Shaping a minibinder against V-type ATP synthase subunit F

The target is V-type ATP synthase subunit F, or possibly one domain of it: MIVLGNRDFATGMLLAGVKKSFVFENRENAVEVLREIPRDEFIIANASVINSVPELEQFSNVVSIPDEVEDFGKIDDLQHIIKSVVGIELEV

The starting design is an 85-residue helical minibinder: SLSEKERAEYFLRVLKKFAQPKFRELFKSYGISFNMIVGFFYGAAEQGRMPKMEDLKEMIKNFLESQGKPKEAEEFVKRADELAQ

Co-folded model of the target and the binder:
Amino acid sequence: MIVLGNRDFATGMLLAGVKKSFVFENRENAVEVLREIPRDEFIIANASVINSVPELEQFSNVVSIPDEVEDFGKIDDLQHIIKSVVGIELEV
Amino acid sequence: SLSEKERAEYFLRVLKKFAQPKFRELFKSYGISFNMIVGFFYGAAEQGRMPKMEDLKEMIKNFLESQGKPKEAEEFVKRADELAQ
Repeated sequence: MIVLGNRDFATGMLLAGVKKSFVFENRENAVEVLREIPRDEFIIANASVINSVPELEQFSNVVSIPDEVEDFGKIDDLQHIIKSVVGIELEV
Repeated sequence: SLSEKERAEYFLRVLKKFAQPKFRELFKSYGISFNMIVGFFYGAAEQGRMPKMEDLKEMIKNFLESQGKPKEAEEFVKRADELAQ
């Protein structure tokens, strides 16, 4: 599992002890990070990063995390994130 | 270790708790975004952990200290303890 996220999300992941957590800077740097990553690797990325890095379409296991707090405000929106976490834990 | 359902329910409870305005406002006043909180709990869950309020307080305290803000770290802990009562 690797993280390619905005500064805040990636920082939170690093503070939790996820060592392969990278802050998204631009597409070129993201492609560099992704170059040696297996295409079936789990990649955790913010929605904005996914939109900025079309190369992520080559990966079969990309988990999208909302960028904005209002996207976490409803139980249904939180269920989407929970299914992503459960799916990662269940299948790995 | 905890079942996937138990981890999912825990993560949901954590997100709902810290999405409340009182906690969001507290964290924001110290420059701690909700996305950082989500990253912390997501990362802990990925490692099979279930951090509690005390673990979050310690993480934020240490983060503020690492940013050269030790007075804010002490103030944060005090305010977080008051809010939890």

The site is largely hydrophobic. On the target it includes a helical stretch from Asp8 to Ala16, a loop around Val69, and helical residues from Phe72 to Val86. The binder meets it mainly with its first and third helices. All structures and binding effects here come from computation, and none has been checked by experiment. Each step alters the reference, meaning the best design so far.

What happens with Tyr42Ile? Tyr42, on the binder's third helix, lies against target Met13, Ile44, Ile65, Ile81 and Val85. The variant is a better predicted binder and becomes the reference. Ile42 keeps only Met13 and Val85, while binder Glu4 and Arg7 now reach target Val86. A compact, wholly nonpolar side chain may settle into this greasy patch more easily than a ring bearing a hydroxyl.

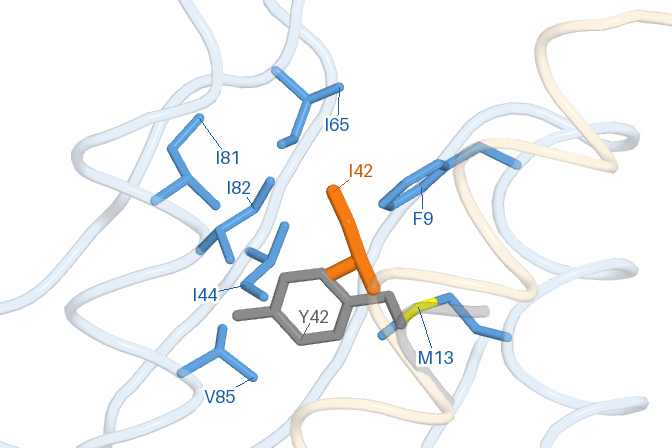
Tyr42Ile near target Met13, Ile81 and Val85, with the old side chain gray, the new one orange and target residues blue. In every panel, a dashed line is a polar contact in that particular model; the description keeps to bonds found in a majority of the models.

How does Phe11Met fare, given that this first-helix ring rests on target Ile82? The modelled interaction gets weaker. Methionine still touches Ile82, but binder Arg7 loses a salt bridge to target Glu89. A rigid ring may brace this helix better than a flexible chain.

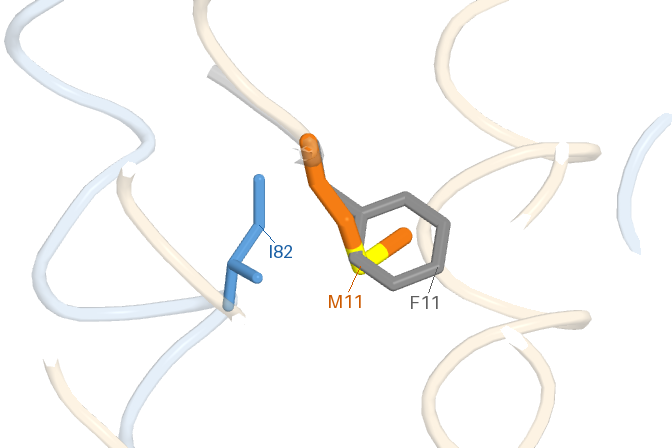
Phe11Met beside target Ile82.

What about Glu4Lys/Phe40Tyr? Glu4, early in the first helix, touches target Val86 and Leu90, and Phe40, on the third, covers target Gly12, Leu15 and Ala16. The pair is predicted to boost binding, and both substitutions join the reference. Lys4 hydrogen-bonds to the backbone of target Gly87 and lies along Ile88 and Glu91, while Tyr40 keeps the old ring's partners. A positive charge plausibly suits the target's acidic tail, though neither substitution can be credited alone.

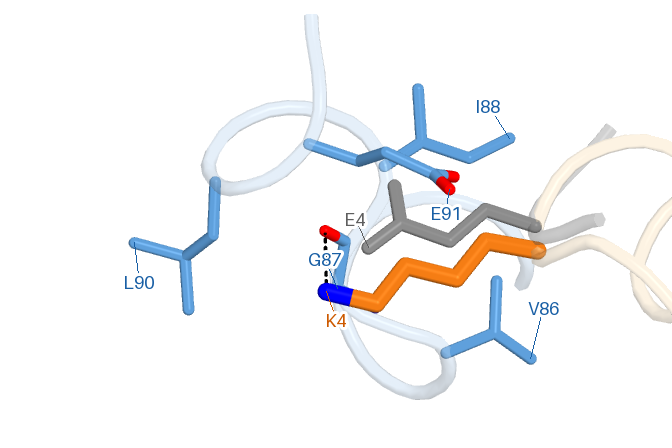
Glu4Lys with the target's Val86, Gly87, Ile88, Leu90 and Glu91.

What does Ala19Arg do at a first-helix position that only grazes target Ile75? By the model, this design is less likely to bind. Arg19 hydrogen-bonds to the backbone of target Phe72, but binder Lys4 loses its bond to Gly87 and Arg7 leaves Val86. The long side chain may shift the helix, gaining at one end and paying at the other.

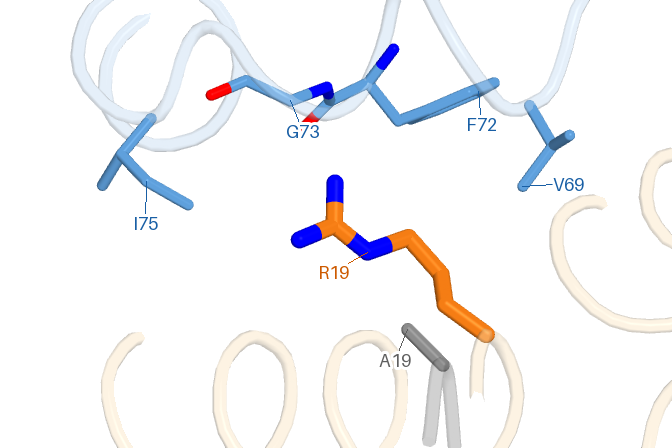
Ala19Arg near target Val69, Phe72, Gly73 and Ile75.

How about Ala45Phe, where the third helix just brushes target Val85 and Val86? The result is a poorer predicted binder. Phe45 presses against Val86, binder Arg7 loses that residue, and Lys4 moves its hydrogen bond from target Gly87 to Val86. The ring seems to displace existing contacts.

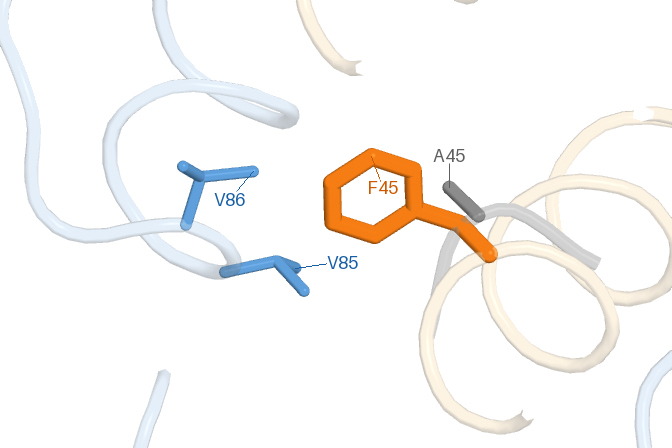
Ala45Phe facing target Val85 and Val86.

Where does Val14Ala/Ala19Arg lead? In the first helix, Val14 has no lasting target contact and Ala19 skims target Ile75. Predicted binding diminishes. Ala14 stays clear of the target, and Arg19 again bonds to the Phe72 backbone, while binder Leu15 loses target Ile75. Trimming position 14 does not appear to offset the arginine.

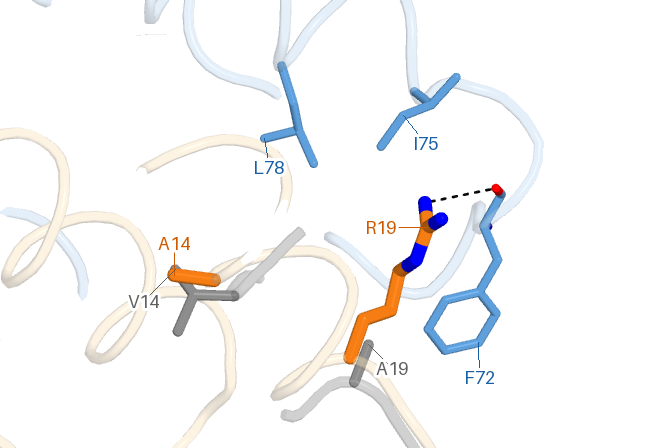
Val14Ala/Ala19Arg with target Phe72, Ile75 and Leu78.

Does Lys4Arg make a difference? Lys4 bonds to the backbone of target Gly87 and touches Ile88 and Glu91. The modelled interaction is essentially unchanged, so lysine stays. Arg4 lies against target Val86, Gly87 and Leu90 without the hydrogen bond, suggesting that a long, positive side chain matters more than that particular bond.

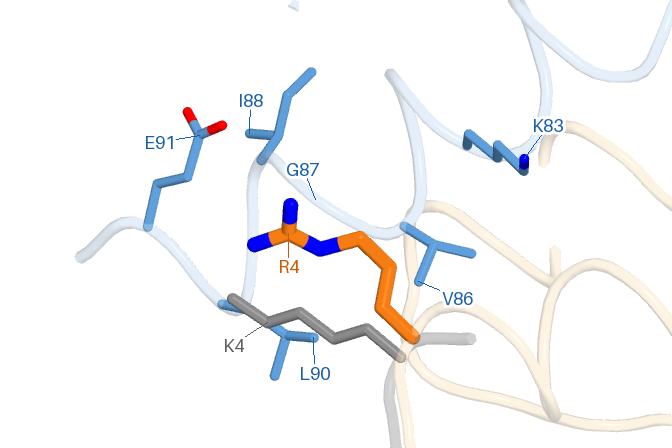
Lys4Arg among target Val86, Gly87, Ile88, Leu90 and Glu91.

What comes of Lys16Leu/Ala19Arg? Lys16, on the first helix, runs along target Phe72 and Ile75 and forms a salt bridge with Asp76, while Ala19 sits at the fringe of Ile75. The model makes binding less likely. Leu16 touches target Leu78 instead, and Arg19 bonds to the backbones of Phe72 and Gly73. The lost salt bridge could contribute, but the arginine is unfavorable even alone.

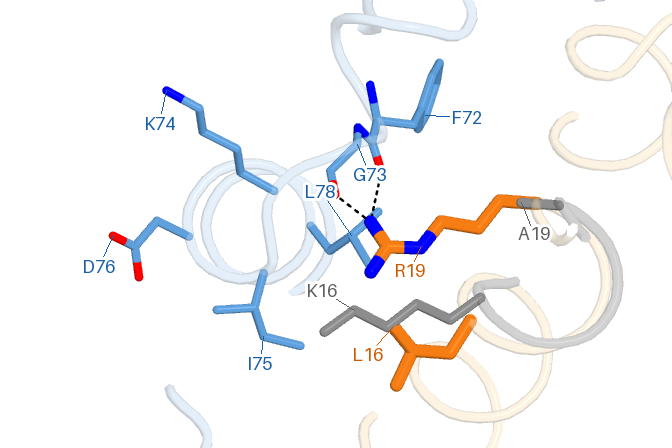
Lys16Leu/Ala19Arg near target Phe72, Gly73, Ile75, Asp76 and Leu78.

And Lys16Leu/Ala45Phe, which replaces that same partner of target Asp76 along with the alanine bordering Val85 and Val86? This is a far poorer predicted binder. Leu16 meets target Ile75 and Leu78, and Phe45 meets Val86. The drop exceeds that of Ala45Phe alone, suggesting that lysine's charge pairing has value that leucine cannot replace.

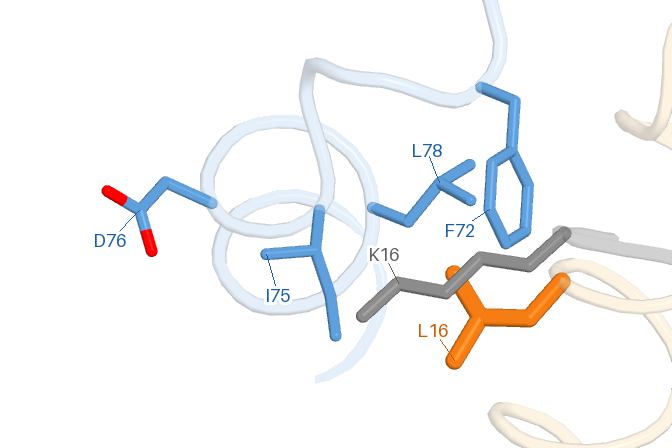
Lys16Leu with target Phe72, Ile75, Asp76 and Leu78.

What follows from Phe34Ala, at a third-helix ring that contacts target Val69 and Ile75? The modelled interaction gets much weaker. Ala34 touches Val69 and Phe72 but loses Ile75, and binder Lys4 and Arg7 give up contacts far away. A methyl group probably cannot fill the ring's space, so the partners settle differently.

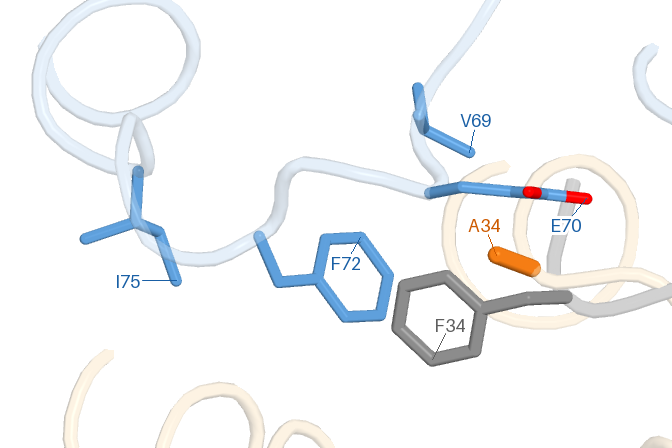
Phe34Ala near target Val69, Glu70, Phe72 and Ile75.

How is Met59Trp received, where the fourth helix touches target Leu15? It is predicted to diminish binding sharply. Trp59 still touches Leu15, so the local contact does not explain the loss. The bulky ring may crowd the binder's own helices, which would fit Lys4 losing its hydrogen bond and Val38 losing target Leu78.

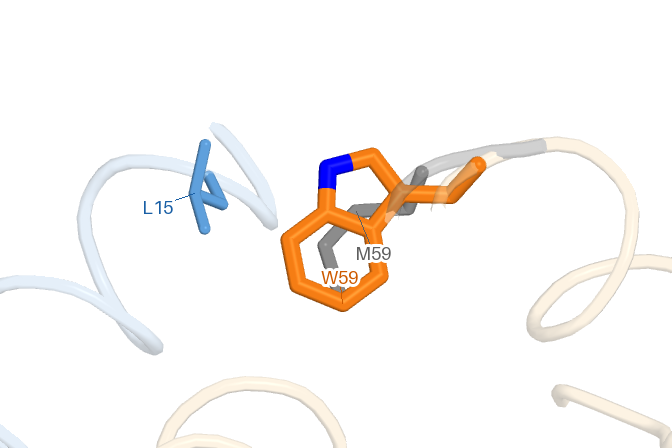
Met59Trp next to target Leu15.

What of Ala45Phe/Ala84Glu? Ala45 lightly meets target Val85 and Val86, and Ala84, on the fifth helix, makes no regular target contact. Binding is less likely, by the model. Glu84 stays off the interface, while Phe45 again takes up Val86 as binder Arg7 leaves it. The ring probably causes the same trouble as before.

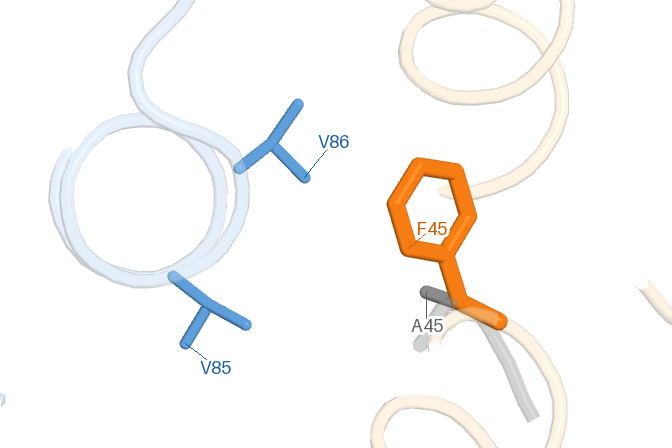
Ala45Phe beside target Val85 and Val86.

How does Ala19Arg/Phe63Tyr turn out? Ala19 is at the edge of target Ile75, and Phe63, on the fourth helix, leans on target Leu15. The design is a poorer predicted binder. Tyr63 keeps Leu15, while Arg19 reaches Val69 and the Phe72 backbone and binder Lys4 loses target Gly87. This resembles Ala19Arg alone, leaving the hydroxyl's effect unclear.

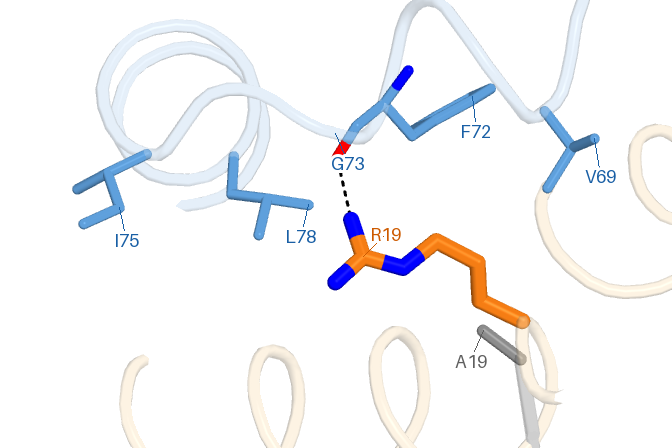
Ala19Arg with target Val69, Phe72, Gly73 and Ile75.

What is the effect of Leu12Glu/Gly43Leu? Leu12, on the first helix, contacts target Gln79 and Ile82, and Gly43, on the third, lightly touches target Met13, Ala16 and Val18. The pair is far less likely to bind, by the model. No reliable bound arrangement emerges, so new contacts cannot be read. Charge against a nonpolar surface or bulk in a tight gap could each be responsible.

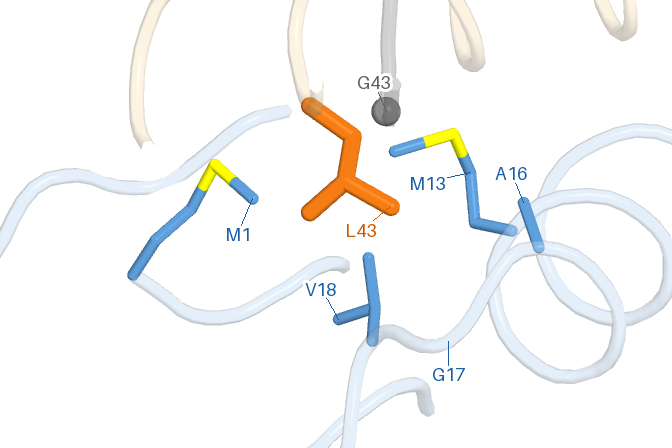
Gly43Leu near target Met13, Ala16, Gly17 and Val18.

What happens under Ala19Arg/Phe27Leu? Ala19 makes its faint contact with target Ile75, and Phe27, on the second helix, has no consistent target partner. The modelled interaction weakens. Leu27 gains no partner, and Arg19 engages target Val69 and Phe72 as binder Lys4 and Arg7 lose contacts. The arginine may well account for this.

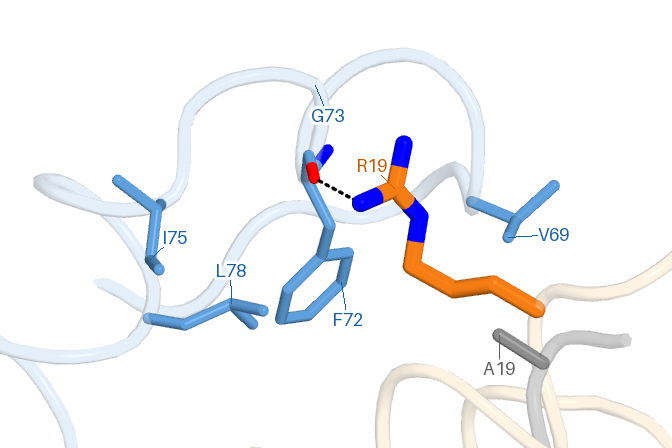
Ala19Arg close to target Val69, Phe72 and Ile75.

How does Ala19Arg/Ala80Phe compare, with Ala19 grazing target Ile75 and Ala80, on the fifth helix, away from the interface? It is predicted to diminish binding. Phe80 finds no steady hold on the target. Arg19 touches Val69 and bonds to the Gly73 backbone, but binder Lys4 loses target Gly87, apparently the same unprofitable exchange.

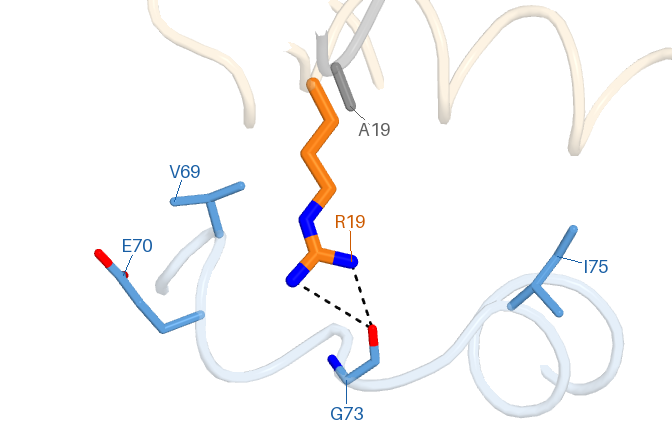
Ala19Arg alongside target Val69, Glu70, Gly73 and Ile75.

The best design overall carries Glu4Lys/Phe40Tyr/Tyr42Ile. It has a confidently modelled interface and is a far better predicted binder than the start: SLSKKERAEYFLRVLKKFAQPKFRELFKSYGISFNMIVGYFIGAAEQGRMPKMEDLKEMIKNFLESQGKPKEAEEFVKRADELAQ

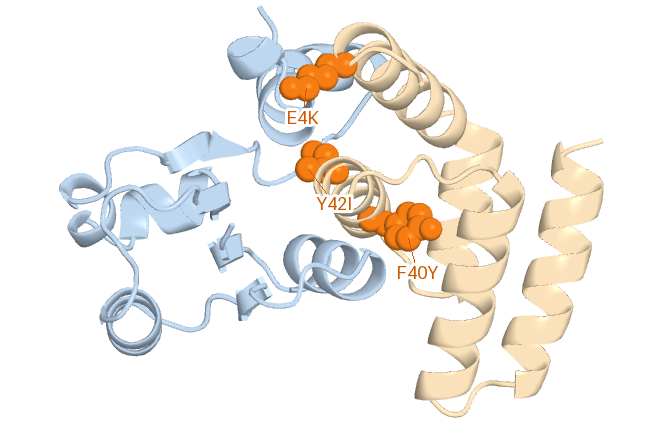
The whole final complex, with the target pale blue, the binder pale orange and the side chains that differ from the start as orange spheres.

What does this target want from a binder? The predictions favor well-fitted nonpolar side chains at the center: a compact isoleucine at binder position 42 against target Met13, Ile81 and Val85, and phenylalanines at 34, against Val69 and Ile75, and at 11, against Ile82. The favored design also keeps Leu12 on target Ile82, an aromatic ring at 40 over Gly12, Leu15 and Ala16, and Met59 beside Leu15. At the rim, the predictions favor lysine or arginine at 4 near the target's acidic tail, and Lys16 paired with target Asp76.

They disfavor shrinking Phe34, swapping Phe11 for methionine, and introducing arginine at 19, phenylalanine at 45 or tryptophan at 59, as well as glutamate at 12 combined with leucine at 43. In these models, a new contact is often a poor bargain when it unsettles those already in place.